# Minibinder variants against a bacterial RelE/StbE toxin

The binder covers a helical face and an adjoining strand of its target, a bacterial addiction module toxin of the RelE/StbE family. On this surface, two phenylalanines lie among many arginines and several glutamates.

Target sequence: MRLRYTPEAFADRERIFEYLRERSPGGARSVMASIRDAAKLLQSQPYSGYKTDDSDVRIKFITRYPYKVFYRVRDDVVEIVHIRHTSRRPLR

Starting design, a three-helix minibinder of 90 residues: MSKKDREELEDFLEHFENMAEDFADEDEDEDPYKSYNRILKISQRLIKKLKKKIPGAEPILKKRIKKAFKKFLKEVKRRIAARKAKKAAQ

Folding the sequences together gives this model.
Amino acid sequence: MRLRYTPEAFADRERIFEYLRERSPGGARSVMASIRDAAKLLQSQPYSGYKTDDSDVRIKFITRYPYKVFYRVRDDVVEIVHIRHTSRRPLR
Amino acid sequence: MSKKDREELEDFLEHFENMAEDFADEDEDEDPYKSYNRILKISQRLIKKLKKKIPGAEPILKKRIKKAFKKFLKEVKRRIAARKAKKAAQ
Repeated sequence: MRLRYTPEAFADRERIFEYLRERSPGGARSVMASIRDAAKLLQSQPYSGYKTDDSDVRIKFITRYPYKVFYRVRDDVVEIVHIRHTSRRPLR
Repeated sequence: MSKKDREELEDFLEHFENMAEDFADEDEDEDPYKSYNRILKISQRLIKKLKKKIPGAEPILKKRIKKAFKKFLKEVKRRIAARKAKKAAQ
């Protein structure tokens, strides 16, 4: 399937990188790689995330880091819609 | 430049290169030049921030980002040509 980031998801990704780069530069690379790898895994495993009750949105948790990826599956596209910290919205 | 500064610079460049690649994977129906211009704006902002933080980083950033940007522009042009060929075949 094709992989696409919405403008909102892309902004989330850049905000997370900017936050981590200032606080944990070595860790930033690992976190961003894990997020990117999870998004790419959804191309081959689009239904591996949790279903949500109230929308077509699914949630993929990042195994080693406290982040989650919100996404939709539409036709032949996996659309990443948000990337959030699991316990709060730390990047606002 | 310190070892920490070099690591931070490489992490930043890798992130920028991945960002450019992931933009090239955006929706086929969107104008690829919009993605190109968005990447250009982001790179200019990030260069500005990083050169303030790491003295002497600007020449390295400009050279590496310019190289990555050439690769990204090649990919954008290839996709535009493929879209035109697809439409002409319909």

All structures and outcomes here are predicted by computation, and none is measured in an experiment. Mutations are always in the binder, and each design is built from and compared with the best so far, called the reference.

1. Phe23Gln makes the modelled interaction much stronger, and this design becomes the reference. Both side chains rest against target Phe10 from helix 1, while binder Arg38 gains contact with target Pro7, and binder Asp11 and Phe12 with target Arg21. The helices may settle differently, but the local contacts do not explain so large a gain.

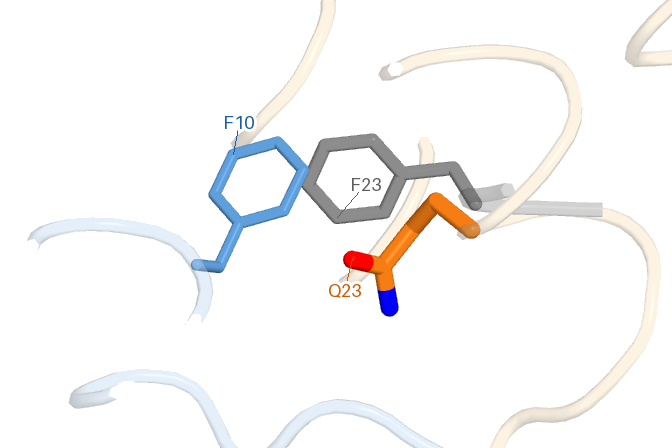
Phe23Gln beside target Phe10, with the old side chain in gray, the new one in orange and target residues in blue. Each close-up shows one of several predicted models, with close polar atoms joined by dashes; the discussion ignores those that don't recur across predictions.

2. His15Glu/Gln23Ala leaves the modelled interaction about the same, so the reference stays. In helix 1, Glu15 keeps contact with target Phe17 and adds a salt bridge to target Arg13, while Ala23 still meets target Phe10. Binder Ile39 and Ile42 lose that ring, so gains and losses may cancel.

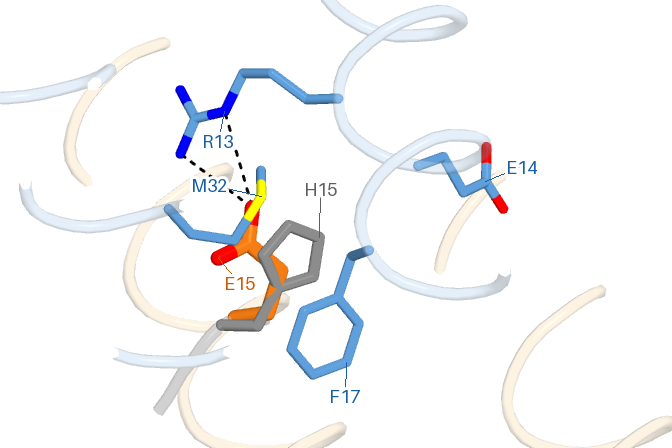
His15Glu with target Arg13, Glu14, Phe17 and Met32.

3. With Glu26Leu/Arg78Ala the modelled interaction gets stronger, and both mutations are carried forward. Loop position 26 only grazes target Arg4 before and after, and position 78 in helix 3 has no lasting contact in either form. The contacts offer no explanation.

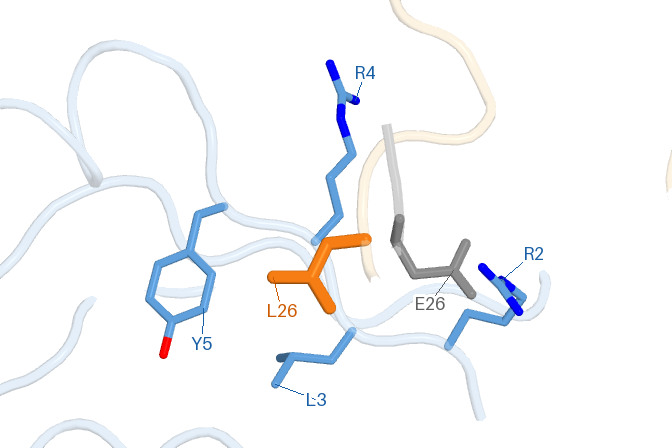
Glu26Leu near target Arg2, Leu3, Arg4 and Tyr5.

4. His15Tyr/Glu30Ile/Arg45Val weakens the modelled interaction and is dropped. Tyr15 spreads over more of the target, but it hydrogen-bonds to the backbone of target Glu14 in place of the histidine's bond to that residue. Salt bridges to target Arg21 and Arg29 disappear, perhaps because the larger ring displaces helix 1. Positions 30 (loop) and 45 (helix 2) lose only marginal contacts, though either could contribute.

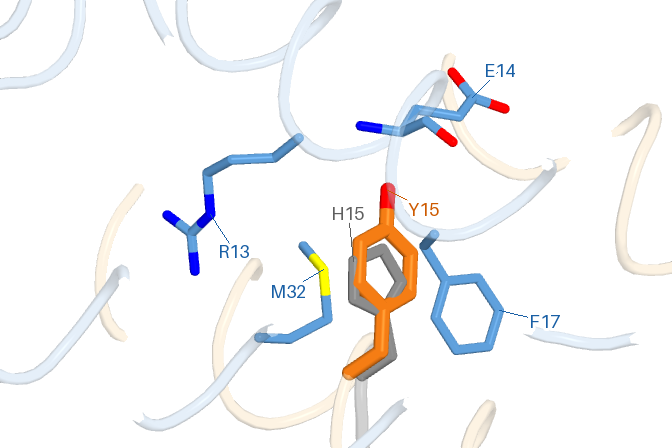
His15Tyr among target Arg13, Glu14, Phe17 and Met32.

5. Glu10Asp/Met19Asp/Arg79Trp gives a weaker modelled interaction, and the reference stands. In helix 1, Met19 lies across target Phe10, Arg13 and Glu14, whereas Asp19 offers only a salt bridge to that arginine. Lost nonpolar packing is a plausible cause, since position 10 stays peripheral and Trp79 removes a positive charge near target Arg2.

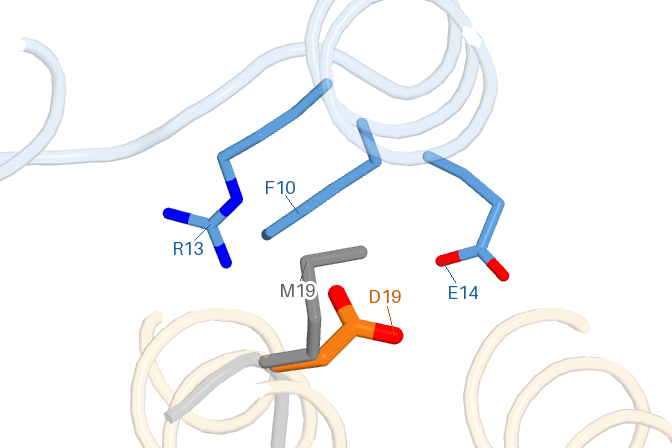
Met19Asp with target Phe10, Arg13 and Glu14.

6. Under Glu10Asp/Glu21Asn the modelled interaction gets much weaker, and neither mutation is kept. Glu21 in helix 1 pairs with target Arg36, while neutral Asn21 finds no stable partner. Glu10 has only a glancing contact with target Arg29 to lose, so the missing salt bridge is the likelier cause.

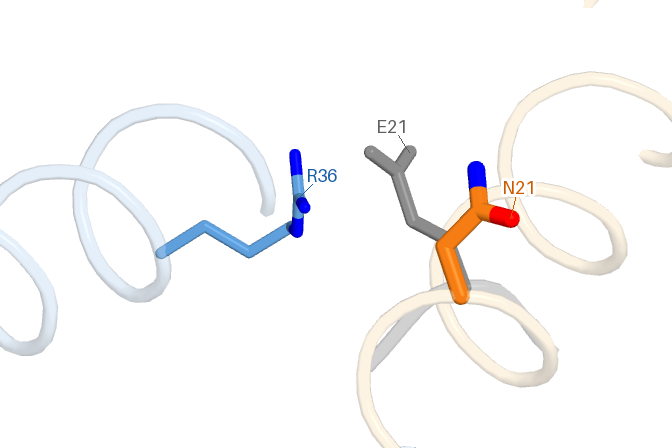
Glu21Asn and target Arg36.

7. His15Glu/Asn18Asp makes little difference to the modelled interaction and is not adopted. These helix 1 positions trade hydrogen bonds to target Glu14 and Arg36 for salt bridges to target Arg29 and Arg36. Binder Asp11 meanwhile loses its bridge to target Arg29, suggesting that the added acids compete for arginines already paired.

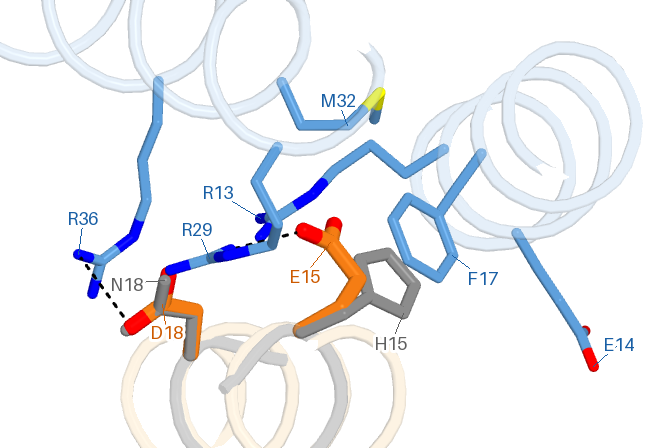
His15Glu/Asn18Asp with surrounding target residues, including Glu14, Arg29 and Arg36.

8. Asp22Glu greatly weakens the modelled interaction, so the aspartate stays. From helix 1, Asp22 contacts target Tyr5 and Phe10 and bridges target Arg13 and Arg36. Glu22 holds only the tyrosine and Arg13, and binder Glu21 also loses target Arg36. With charge unchanged, the extra methylene appears to spoil a close fit.

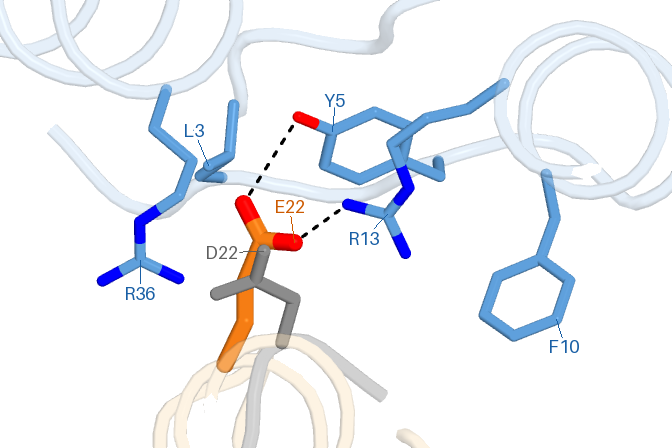
Asp22Glu among target Leu3, Tyr5, Phe10, Arg13 and Arg36.

9. With Glu8Val/His15Asn, both in helix 1, the modelled interaction is much weaker and the design is set aside. Val8 still touches target Arg21 but cannot form the glutamate's salt bridge. Asn15 stays against target Phe17 without the hydrogen bond to target Glu14. Either polar loss could matter.

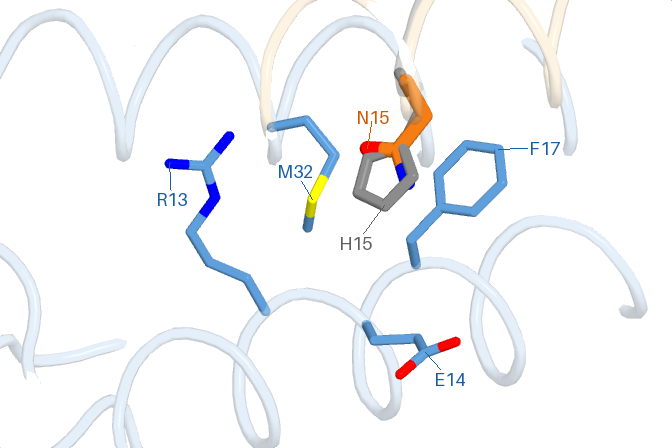
His15Asn with target Arg13, Glu14, Phe17 and Met32.

10. Glu21Leu/Arg38Gln yields a far weaker modelled interaction, leaving the reference in place. Leu21 gives up the salt bridge to target Arg36, and Gln38 in helix 2 only brushes target Pro7, where the arginine sits closely. Together with design 6, this suggests a need for the acid at position 21, though neither design isolates it.

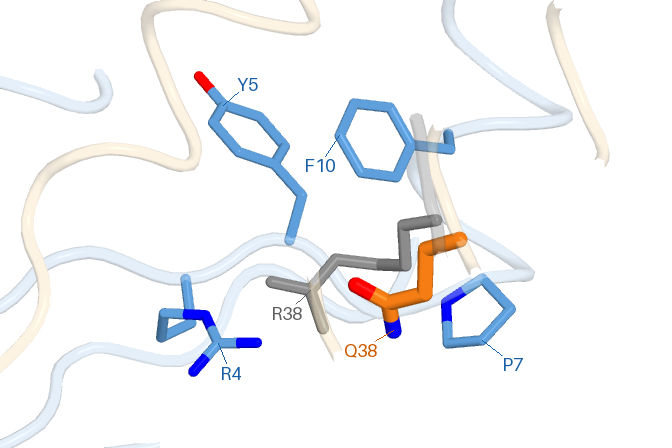
Arg38Gln near target Arg4, Tyr5, Pro7 and Phe10, with the old binder superimposed on the new pose.

11. Glu8Arg/Gln23Ala makes the modelled interaction much weaker and is discarded. In the reference these positions meet target Arg21 and Phe10, but the variant cannot be placed reliably, so its contacts are unknown. Since Ala23 is tolerated in design 2, repulsion between binder Arg8 and target Arg21 is the more plausible cause.

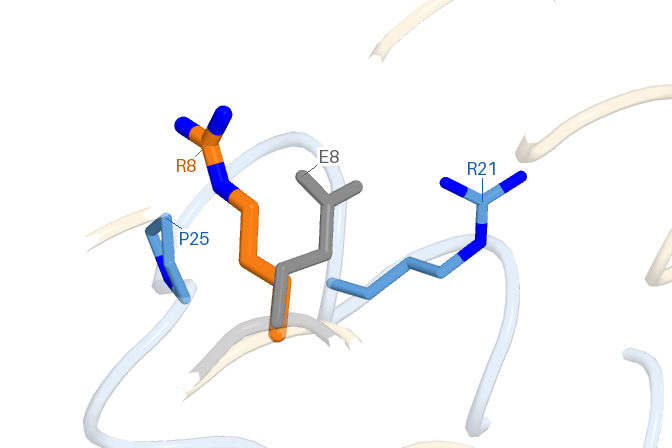
Glu8Arg with target Arg21 and Pro25.

12. Glu14Trp/Glu30Tyr/Tyr36Phe strengthens the modelled interaction and becomes the reference. Binder position 14 in helix 1 exchanges a salt bridge to target Arg29 for broad packing across target Arg29, Met32 and Ala33, a patch that plausibly suits an indole ring. Tyr30 and Phe36 (helix 2) make no persistent contact, while binder Ser43 and Arg45 gain polar links to target Glu14 and Glu18. The three mutations' contributions cannot be separated.

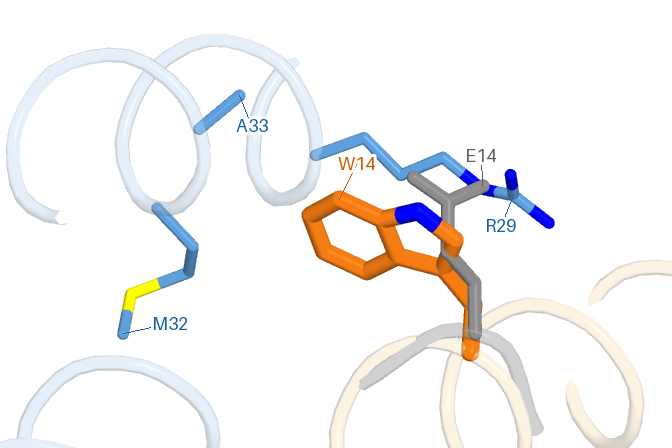
Glu14Trp with target Arg29, Met32 and Ala33.

13. Asn18Tyr leaves the modelled interaction much weaker and is not retained. Tyr18 preserves a hydrogen bond to target Arg36 and reaches target Met32. However, binder Phe12 loses target Phe17, Trp14 loses target Ala33, and His15 loses its hydrogen bond to target Glu14. The bulky ring seems to unsettle its neighbours along helix 1.

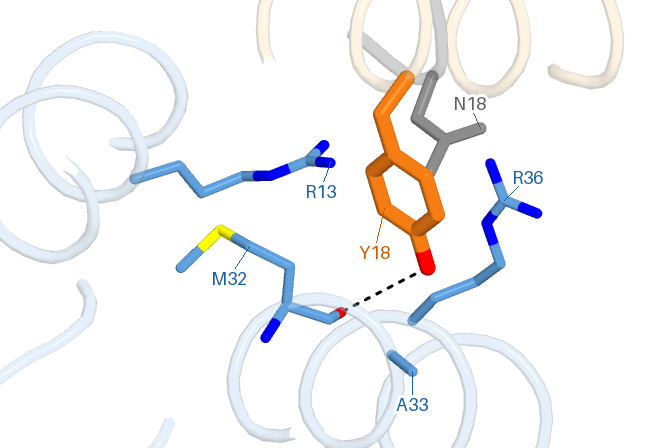
Asn18Tyr among target Arg13, Met32, Ala33 and Arg36.

14. After His15Trp the modelled interaction is far weaker, so the histidine remains. Trp15 covers target Glu14, Phe17 and Met32 but lacks the hydrogen bond to that glutamate. In helix 2, Ile39 and Ile42 leave target Phe10 and Ser43 loses its hydrogen bond, as though the larger ring props the binder away.

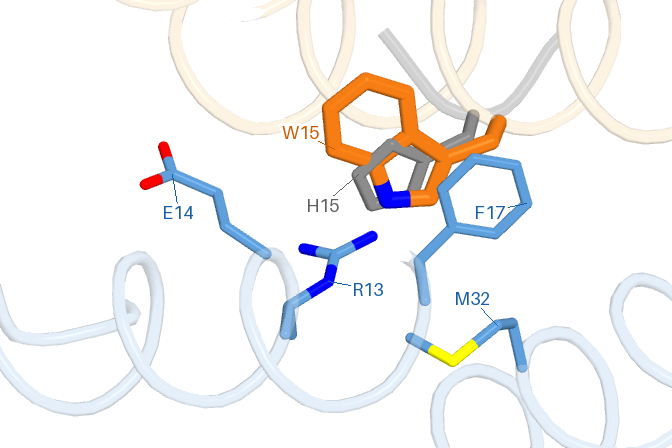
His15Trp with target Arg13, Glu14, Phe17 and Met32.

15. Arg83Gly leaves the modelled interaction essentially unchanged, and the reference holds. Arg83 in helix 3 lies near target Arg2, whereas glycine makes no regular contact. Any repulsion between the two arginines apparently costs little.

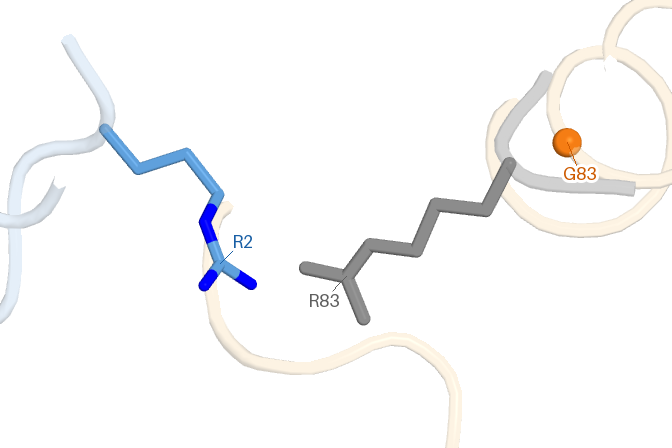
Arg83Gly and target Arg2.

16. Tyr30Glu/Tyr33Glu produces a stronger modelled interaction and becomes the reference. Unlike the tyrosine, the restored Glu30 forms a salt bridge to target Arg4, and binder Asp25 gains contacts with target Arg2. Position 33 in helix 2 stays off the interface. Extra negative charge probably suits this basic strand, although neither mutation is tested alone.

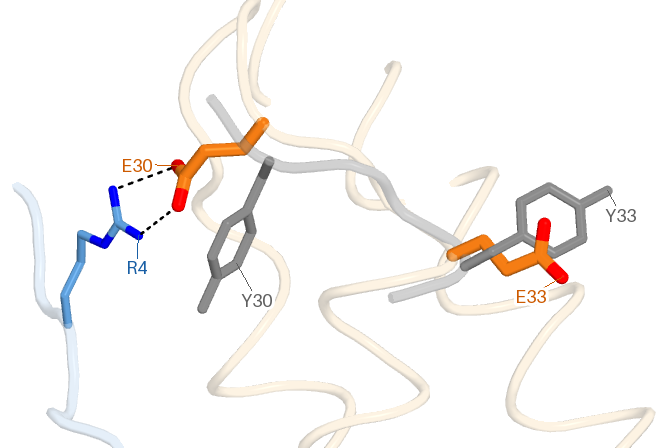
Tyr30Glu/Tyr33Glu with target Arg4.

17. With Arg45Asn the modelled interaction holds about level, and the reference is kept. Asn45 drops the salt bridge from helix 2 to target Glu18. That pairing comes and goes across designs and seems to contribute little.

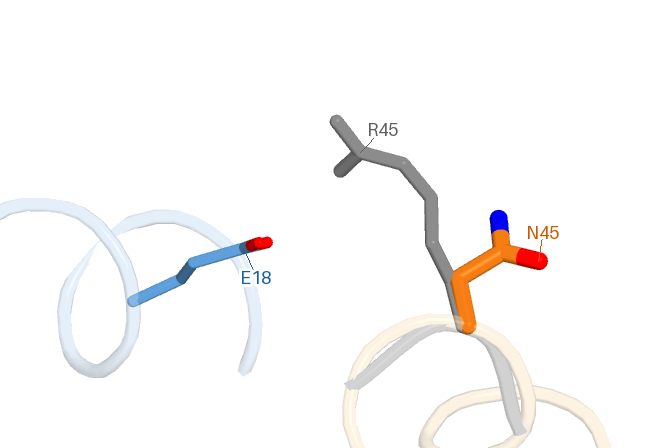
Arg45Asn and target Glu18.

## The best design

Design 16 is the best overall, with a confidently predicted interface and a much stronger modelled interaction than the start. Its net mutations are Glu14Trp/Phe23Gln/Glu26Leu/Tyr33Glu/Tyr36Phe/Arg78Ala.

Final sequence: MSKKDREELEDFLWHFENMAEDQADLDEDEDPEKSFNRILKISQRLIKKLKKKIPGAEPILKKRIKKAFKKFLKEVKARIAARKAKKAAQ

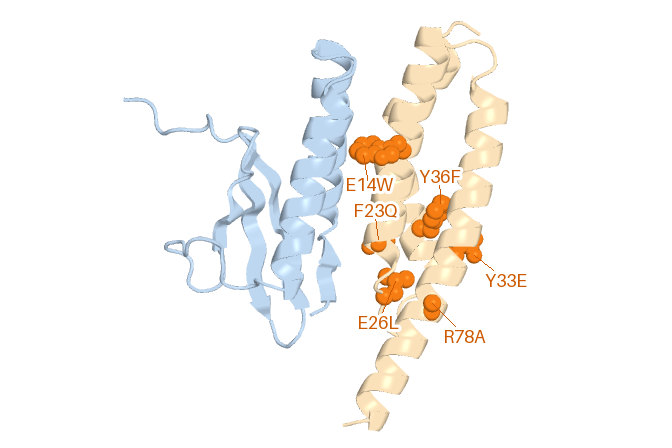
The final complex, with the target in pale blue, the binder in pale orange and side chains that differ from the start as orange spheres.

## What this target wants

The predictions favor acidic side chains facing the target's arginines. In helix 1, Glu8 pairs with target Arg21, Asp11 with target Arg29, Glu21 with target Arg36, and Asp22 with target Arg13 and Arg36. The binder's loop adds Asp25, Asp27 and Glu30 opposite target Arg2 and Arg4.

They also favor nonpolar cover for target Phe10 and Phe17, supplied by binder Phe12, Met19, Ile39, Ile42 and Leu46. At binder position 23, glutamine does much better than phenylalanine, and tryptophan at 14 belongs to a favorable combination.

In the binder, the predictions argue against lengthening Asp22 or placing large rings at 15 and 18. Combined mutations also caution against removing the acids at 8 and 21 or replacing Met19 with an acid. An added contact or salt bridge is not expected to help when it displaces those around it.